Designing a minibinder against a Clostridium winged helix-turn-helix protein

The target is a winged helix-turn-helix domain-containing protein from an unclassified Clostridium.

Target sequence: MGRKKIPKISREEINRISGEKQDRILKYMRETGPLTIQAAAKALALTHSDARNQFGNLRTKNVIDCVGRCREGYLYTVHREDVKTYREQREELQAGEAIWPETIEKFRKCIAPGDVYYYRDEEGSRRRTKVADTRYPHICLFDNGQTYSWADVVRCSRKGVHTLGEWPR

Starting binder sequence: DEEELEVIKEKLKKIYKETNNKILQKLVIQAMRLYRIIKRAENNPTDPKEAKIIERKKLILNDLFKLLKEKVKKEKKKEKKKKKKKK

Predicted structure:
């Protein structure tokens, strides 16, 4: 009995089931605003893996966008032309409003070798790192061997969230 | 002060091939990602807001390249001292 033939599900049936889940996610998102994958899984009684897959499908269809980050992960909302993505928001800050470069310069003077920050490794685990080299005007070197823009470092420091990270799409 | 983008690309390739230092290799990969983004934007200019972002990426790439050159120089000095002590 170690061999059980899994029932064959047509491509159309797989798509229908996935489509129903995606519709539930979109409806809930419209009602509650930006969601993490974890929050959607809890609210809709989906496994975390299934919710992640459906968010991936919705992103591929361009019907949701990442618009922020919270302690539980990245926040997604229904795509709208008037809503800036998380990546666009961060890049606009880095594009150098006249105040932004001056703000970066003021804050980076307070950042010194040995200051503790965190980053997420390739598997998503939060790891500790320290500032290593601050001599260059546009990058900061950390003892994990990575460089980050001063905009990223200063932004994390100002918010009290010292997690350096990659941007979702 | 600033080097031409294609000169930077060729020097990055050389650094990658000549070092066994994994940290240096990771920094080169980071620099090569910046090069590709900048090159693509220069070949396909579409948006004035992108132009400001690209100029900042160029500044970042130049700093990263300076950092890499410094670390390569320090590694070569370290290797020479190590060889003298062992022989």
């Amino acid at each position: 009995m170690g061999r059980k033939k899994i029932p064959k599900i047509s491509r159309e049936e797989i798509n229908r089931i996935s489509g129903e889940k995606q519709d539930r996610i979109l409806k809930y998102m419209r009602e509650t605003g930006p969601l993490t994958i974890q929050a959607a899984a809890k609210a809709l009684a989906l496994t975390h893996s299934d919710a992640r897959n459906q968010f991936g499908n919705l992103r591929t269809k361009n019907v949701i966008d990442c618009v922020g980050r919270c302690r539980e992960g990245y926040l997604y909302t229904v795509h709208r032309e008037d809503v800036k993505t998380y990546r666009e928001q961060r890049e606009e800050l880095q594009a150098g409003e006249a105040i932004w470069p001056e703000t970066i310069e003021k804050f980076r003077k307070c950042i010194a070798p040995g200051d503790v920050y965190y980053y997420r490794d390739e598997e998503g685990s939060r790891r500790r790192t320290k500032v290593a080299d601050t001599r260059y005007p546009h990058i900061c070197l950390f003892d994990n061997g990575q460089t980050y823009s001063w905009a990223d470092v200063v932004r994390c420091s100002r918010k009290g969230v010292h997690t350096l990270g990659e941007w979702p799409r | 002060d600033e080097e031409e983008l294609e000169v930077i690309k060729e020097k990055l390739k050389k650094i990658y091939k000549e070092t066994n230092n994994k940290i240096l290799q990771k920094l080169v990969i980071q620099a090569m990602r910046l090069y590709r983004i900048i090159k693509r934007a220069e070949n396909n200019p579409t948006d004035p807001k992108e132009a400001k972002i690209i100029e900042r990426k160029k500044l970042i790439l130049n700093d990263l390249f300076k950092l890499l050159k410094e670390k390569v120089k320090k590694e070569k000095k370290k290797e020479k001292k190590k060889k003298k002590k062992k022989k």

All structures and binding effects described here are computed, not measured.

The first variant mutates binder leucine 27 to tyrosine, leucine 59 to tyrosine, leucine 67 to lysine and lysine 71 to glutamine. What this does, basically, is sharply reduce predicted binding. No reliable bound arrangement emerges, so the starting design stays as the baseline. Leu67 normally rests against target Tyr136, Ile139 and Leu141. A charged lysine probably suits that hydrophobic patch poorly, though the other mutations may contribute.

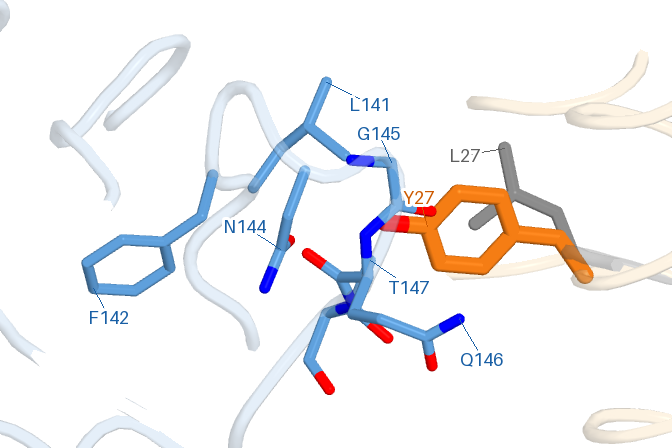
Leucine 27 to tyrosine, overlaid on the baseline pose near target Leu141, Gly145 and Thr147, with the old side chain gray, the new one orange and target residues blue. These views use one predicted model apiece and draw its polar contacts as dashes; some don't hold up in repeat predictions, and the text doesn't count them.

Changing lysine 14 to glutamate should make binding no different. Neither side chain holds a contact with the target from this spot on helix 1, which likely explains why reversing the charge matters so little. The mutation is not kept.

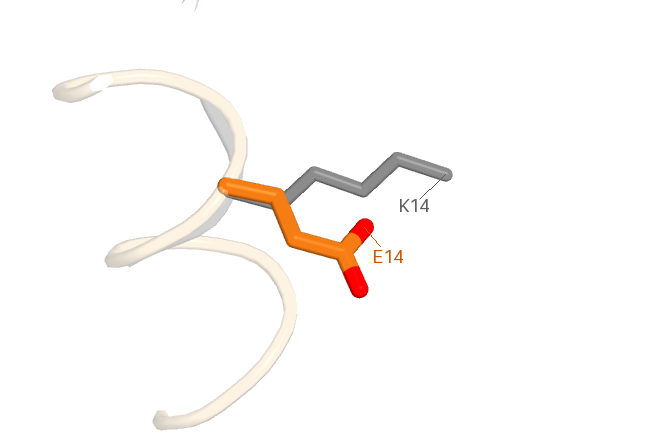
Lysine 14 to glutamate, with no target residue close enough to draw.

With lysine 87 changed to glutamine, the binder matches the baseline in predicted binding. This residue ends the chain and makes no lasting contact with the target in either form. The baseline stands.

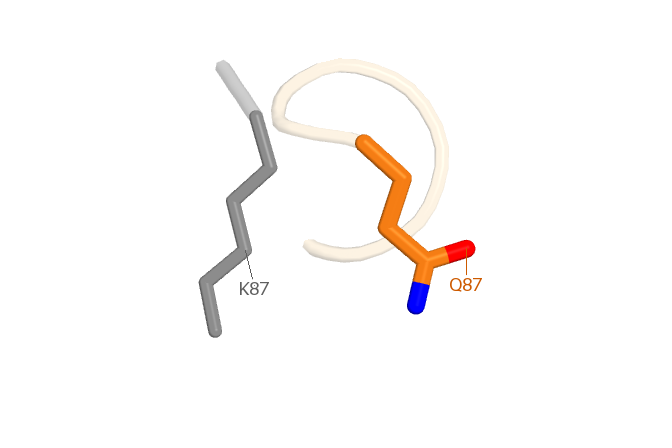
Lysine 87 to glutamine, with no target residue in range.

If glutamine 30 to lysine, arginine 56 to phenylalanine and aspartate 63 to tyrosine are introduced, binding is predicted to weaken greatly. The variant cannot be placed with confidence and is dropped. In the baseline, Gln30 on helix 2 hydrogen-bonds to target Thr147, while Asp63 on helix 3 nestles against the target loop around His138 and bonds to its backbone. Lysine cannot accept hydrogen bonds and tyrosine is much bulkier than aspartate, so either could upset the fit.

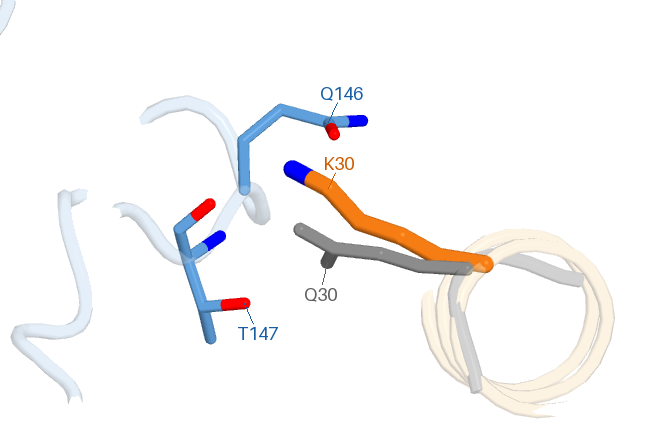
Glutamine 30 to lysine, overlaid on the baseline pose beside target Gln146 and Thr147.

The next variant combines leucine 27 to methionine, glutamine 30 to methionine, arginine 56 to asparagine and leucine 64 to glutamate. Its predicted grip on the target is far looser than before. It finds no convincing pose and is discarded. Methionine lacks the amide that Gln30 offers target Thr147, and Glu64 brings a charge where leucine lay against target Ile139. Both are plausible causes.

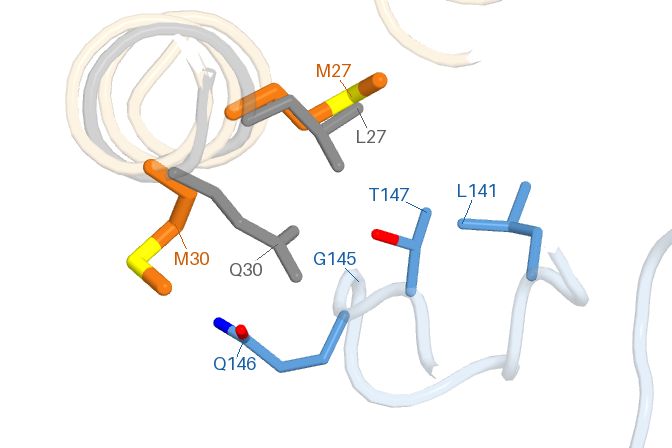
Glutamine 30 to methionine and leucine 27 to methionine, overlaid on the baseline pose near target Leu141, Gln146 and Thr147.

Another variant takes leucine 64 to tryptophan, glutamate 70 to glutamine and lysine 71 to aspartate. The net effect is a steep fall in predicted binding. Its placement is uncertain, and it is set aside. Tryptophan may crowd target Ile139, and neutral Gln70 cannot reproduce the salt bridge from Glu70 to target Arg135.

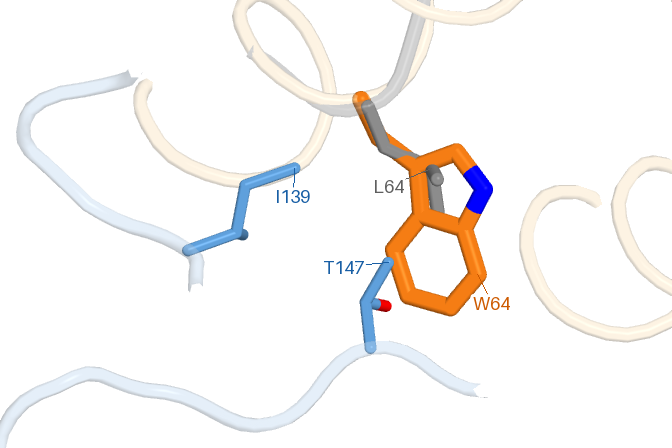
Leucine 64 to tryptophan, overlaid on the baseline pose beside target Ile139 and Thr147.

Changing isoleucine 60 to glutamine should make binding tighter. From helix 3, isoleucine touches only target Ile139, whereas glutamine lies against His138 as well. Its longer, polar side chain seems to suit this boundary between a hydrophobic residue and a polar one. Binder Lys26 also gains a hydrogen bond to the backbone of target Asn144. This variant becomes the baseline.

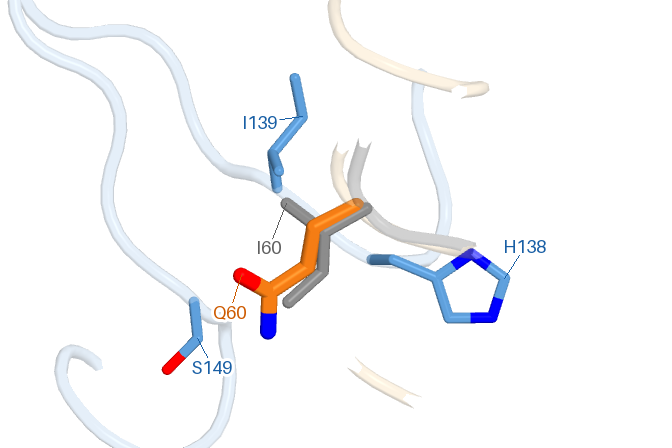
Isoleucine 60 to glutamine, with target His138, Ile139 and Ser149.

With isoleucine 37 to asparagine, arginine 40 to glutamine, leucine 59 to valine and leucine 64 to methionine in place, the binder is predicted to fall far below the baseline. Val59 and Met64 still meet target His138 and Ile139 respectively, but Gln40 on helix 2 loses the arginine's salt bridge to target Glu88. The binder shifts, pulling Gln60 off target His138 and breaking bonds from Lys26 and Gln30 to the target backbone. The lost charge pair may start this slippage. Nothing is kept.

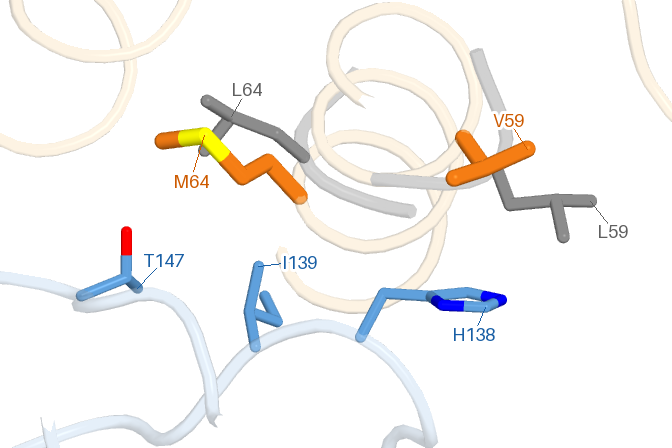
Leucine 64 to methionine and leucine 59 to valine, with target His138, Ile139 and Thr147.

If glutamate 3 to alanine, isoleucine 23 to methionine, glutamate 70 to aspartate and lysine 71 to tyrosine are introduced, binding is expected to improve. Lys71 on helix 3 only grazes target Leu141, but tyrosine sets its ring against that residue and hydrogen-bonds to target Asp133. The shorter Asp70 keeps the salt bridge to target Arg135 and no longer sits close to the like-charged Asp133, though it gives up a bond to Tyr136. Ala3 is away from the interface, and Met23 merely brushes target Gly145. Positions 70 and 71 look like the source of the gain, but neither is tested alone. All four mutations enter the baseline.

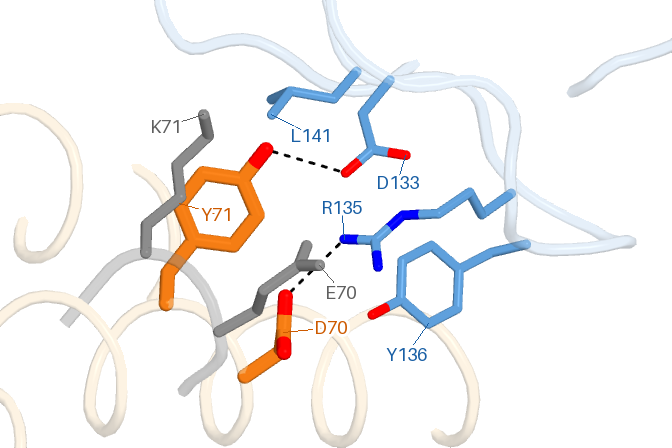
Glutamate 70 to aspartate and lysine 71 to tyrosine, with target Asp133, Arg135, Tyr136 and Leu141.

The next variant carries arginine 56 to serine, leucine 59 to proline and lysine 86 to aspartate. Its predicted grip is no tighter or looser than before. Positions 56 and 86 stay clear of the target, and proline, although awkward in a helix, still touches target His138. The binder moves, and gains and losses appear to cancel: Asp63 adds a hydrogen bond to target His138 while Gln60 loses touch with it. The baseline is unchanged.

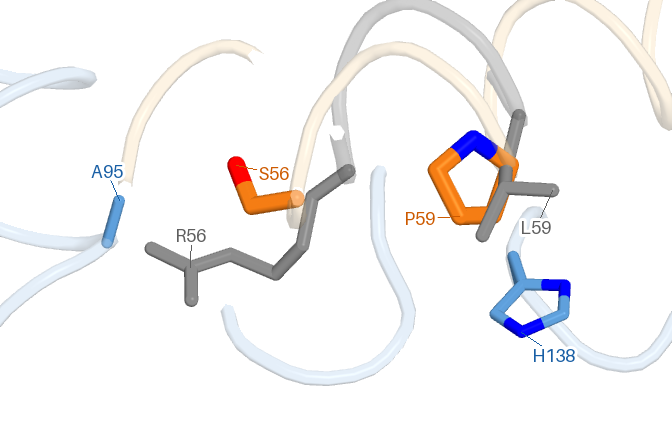
Leucine 59 to proline and arginine 56 to serine, with target Ala95 and His138.

What lysine 26 to tyrosine, isoleucine 53 to threonine and tyrosine 71 to aspartate do together is greatly reduce predicted binding. No dependable complex results, and the variant is dropped. Lys26 and Ile53 have only marginal contacts to lose, so suspicion falls on Asp71, which removes the ring from target Leu141 and puts a negative charge near target Asp133.

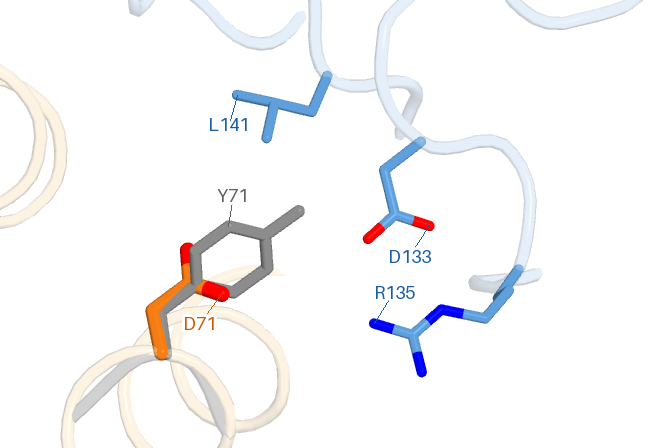
Tyrosine 71 to aspartate, overlaid on the baseline pose near target Asp133, Arg135 and Leu141.

Adding tyrosine 16 to glutamine, glutamine 30 to tyrosine and aspartate 63 to tyrosine should make binding much weaker. The binder's position becomes uncertain, and the mutations are discarded. All three original residues hydrogen-bond to the target backbone: Tyr16 at Thr60, Gln30 at Gly145 and Thr147, and Asp63 at His138. Such bonds depend on precise reach, which the replacements probably cannot match.

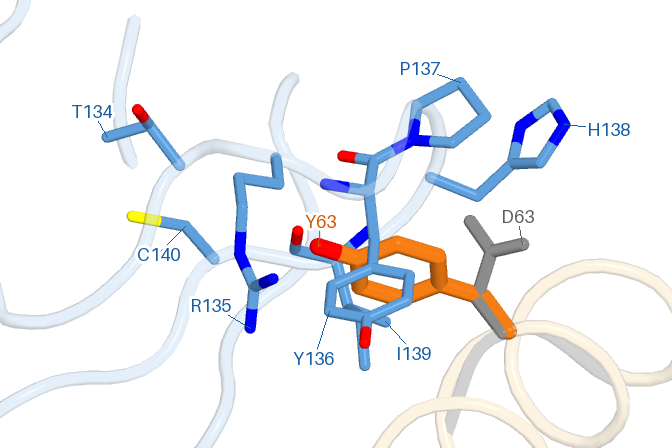
Aspartate 63 to tyrosine, overlaid on the baseline pose beside target Tyr136, Pro137, His138 and Ile139.

With leucine 27 changed to proline, the binder roughly equals the baseline in predicted binding. Leu27 on helix 2 only skims target Leu141, Gly145 and Thr147, so there seems little to lose, and proline skims Gly145 alone. Binder Met23 and Lys26 settle against target Gly145, while Asp70 loses its salt bridge. Leucine is retained.

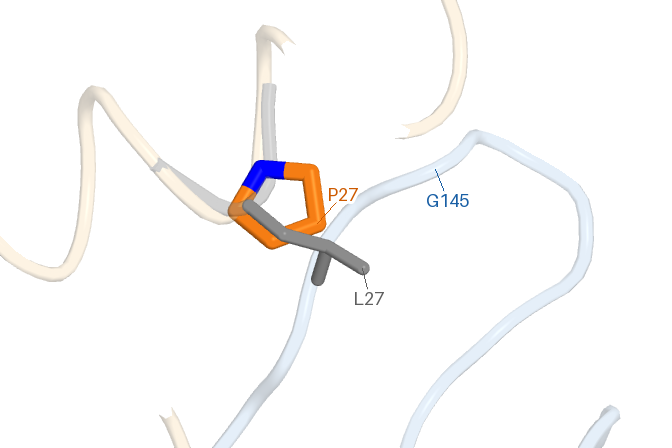
Leucine 27 to proline, with target Gly145.

If isoleucine 29 to valine, glutamine 30 to leucine, arginine 40 to leucine and leucine 64 to phenylalanine are introduced, modelled binding weakens. Val29 no longer reaches target Thr60. Leu30 still leans on target Gln146 but loses the glutamine's hydrogen bonds, and Leu40 gives up target Glu81, Lys84 and Glu88. Phe64 touches target Thr147 as well as Ile139 in the shifted pose, but this apparently cannot replace the polar links. The baseline stands.

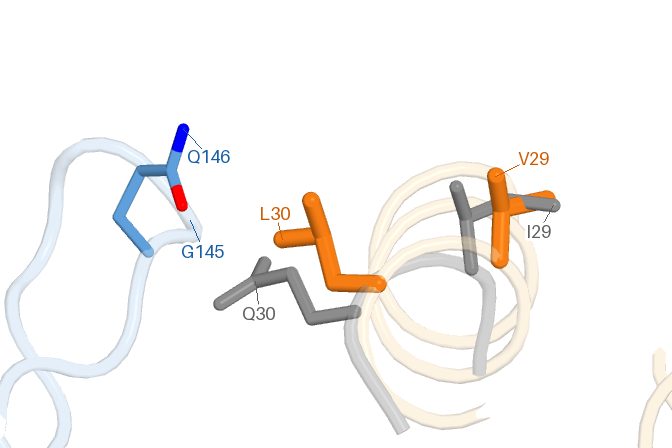
Glutamine 30 to leucine and isoleucine 29 to valine, with target Gly145 and Gln146.

The lysine 74 to arginine variant is predicted to grip about as tightly as before. Both side chains hold a positive charge near target Arg135, so any repulsion presumably persists. The mutation is not adopted.

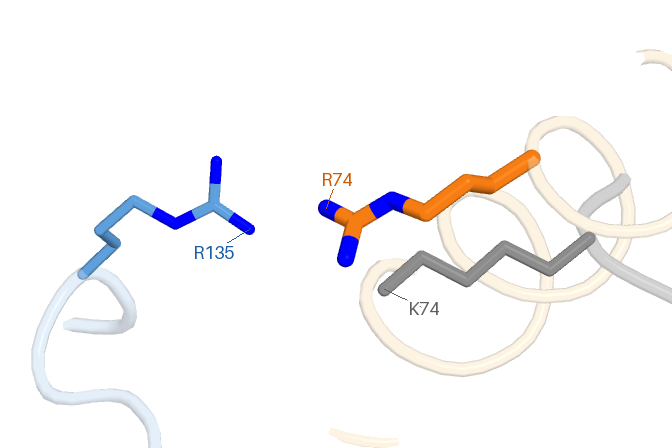
Lysine 74 to arginine, with target Arg135.

What lysine 26 to serine, isoleucine 29 to serine and arginine 56 to leucine do, basically, is boost predicted binding. Ser26 hydrogen-bonds to target Gln146, where lysine made only glancing contacts nearby. Ser29 keeps the isoleucine's contact with target Thr60 and adds hydrogen bonds to Asn62 and the backbone of Arg59 and Thr60. Binder Arg33 also gains a bond to target Asn62, while Leu56 stays off the target. Small hydroxyl side chains probably let helix 2 sit snugly against this polar surface. All three mutations join the baseline.

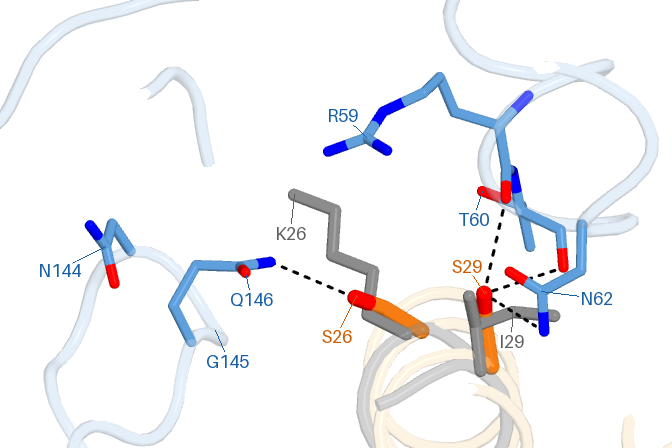
Isoleucine 29 to serine and lysine 26 to serine, with target Arg59, Thr60, Asn62 and Gln146.

Adding arginine 33 to glutamine, arginine 40 to aspartate and lysine 66 to alanine should make binding weaker. Gln33 removes a like-charge pairing with target Arg59 but loses the bond to Asn62, and Asp40 cannot form a salt bridge with target Glu88. Ala66 still touches target Tyr136. The binder shifts and Ser29 loses its bonds to the backbone of target Arg59 and Thr60, which suggests that the arginines help position helix 2. The variant is dropped.

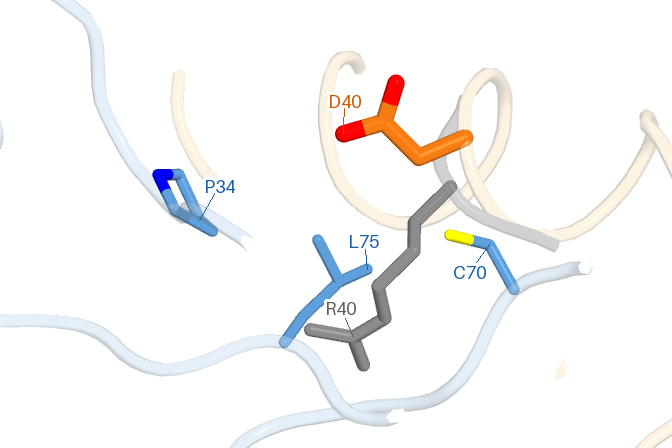
Arginine 40 to aspartate, with target Pro34, Cys70 and Leu75.

With serine 29 changed to threonine, the binder is predicted to underperform the baseline. Threonine keeps the contact and hydrogen bond with target Thr60 but loses the bonds to Arg59 and Asn62. Its extra methyl group likely hinders the close fit that serine achieves. Serine stays.

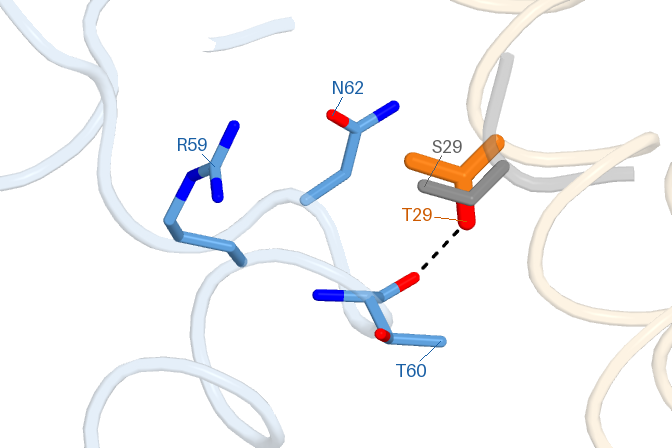
Serine 29 to threonine, with target Arg59, Thr60 and Asn62.

The best design overall carries Ala3, Met23, Ser26, Ser29, Leu56, Gln60, Asp70 and Tyr71. It is predicted to bind far better than the starting design, with a confidently modelled interface.

Final binder sequence: DEAELEVIKEKLKKIYKETNNKMLQSLVSQAMRLYRIIKRAENNPTDPKEAKIIELKKLQLNDLFKLLKDYVKKEKKKEKKKKKKKK

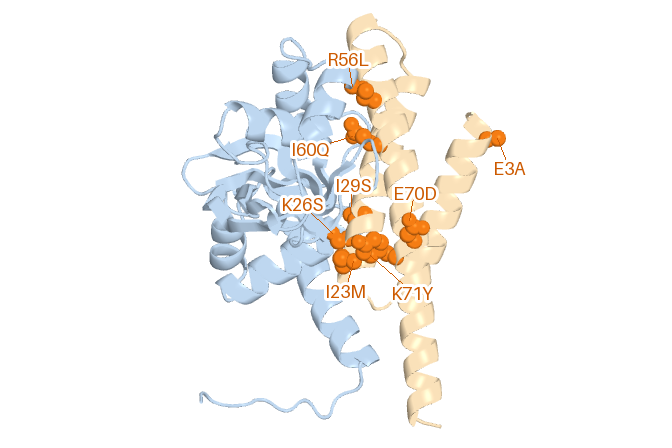
The whole final complex, with the target pale blue, the binder pale orange and side chains that differ from the start as orange spheres.

On binder helix 2, the predictions favor polar side chains of the right length: serine at 26 for target Gln146, serine at 29 for target Arg59, Thr60 and Asn62, and glutamine at 30 for the target strand around Thr147. Arginines at 33, 36 and 40 reach target Asn62, Asp65 and Glu88 respectively.

On helix 3, they favor Gln60 and Asp63 against target His138, leucines at 64 and 67 on the hydrophobic patch around target Ile139 and Leu141, an acid at 70 near target Arg135 and Tyr136, and Tyr71 spanning target Asp133 and Leu141.

The predictions argue against even slight extra bulk at binder position 29. Replacing Gln30 or Arg40, putting tyrosine at 63, charging 64 or 67, and placing aspartate at 71 also look best avoided, although these appear only alongside other mutations.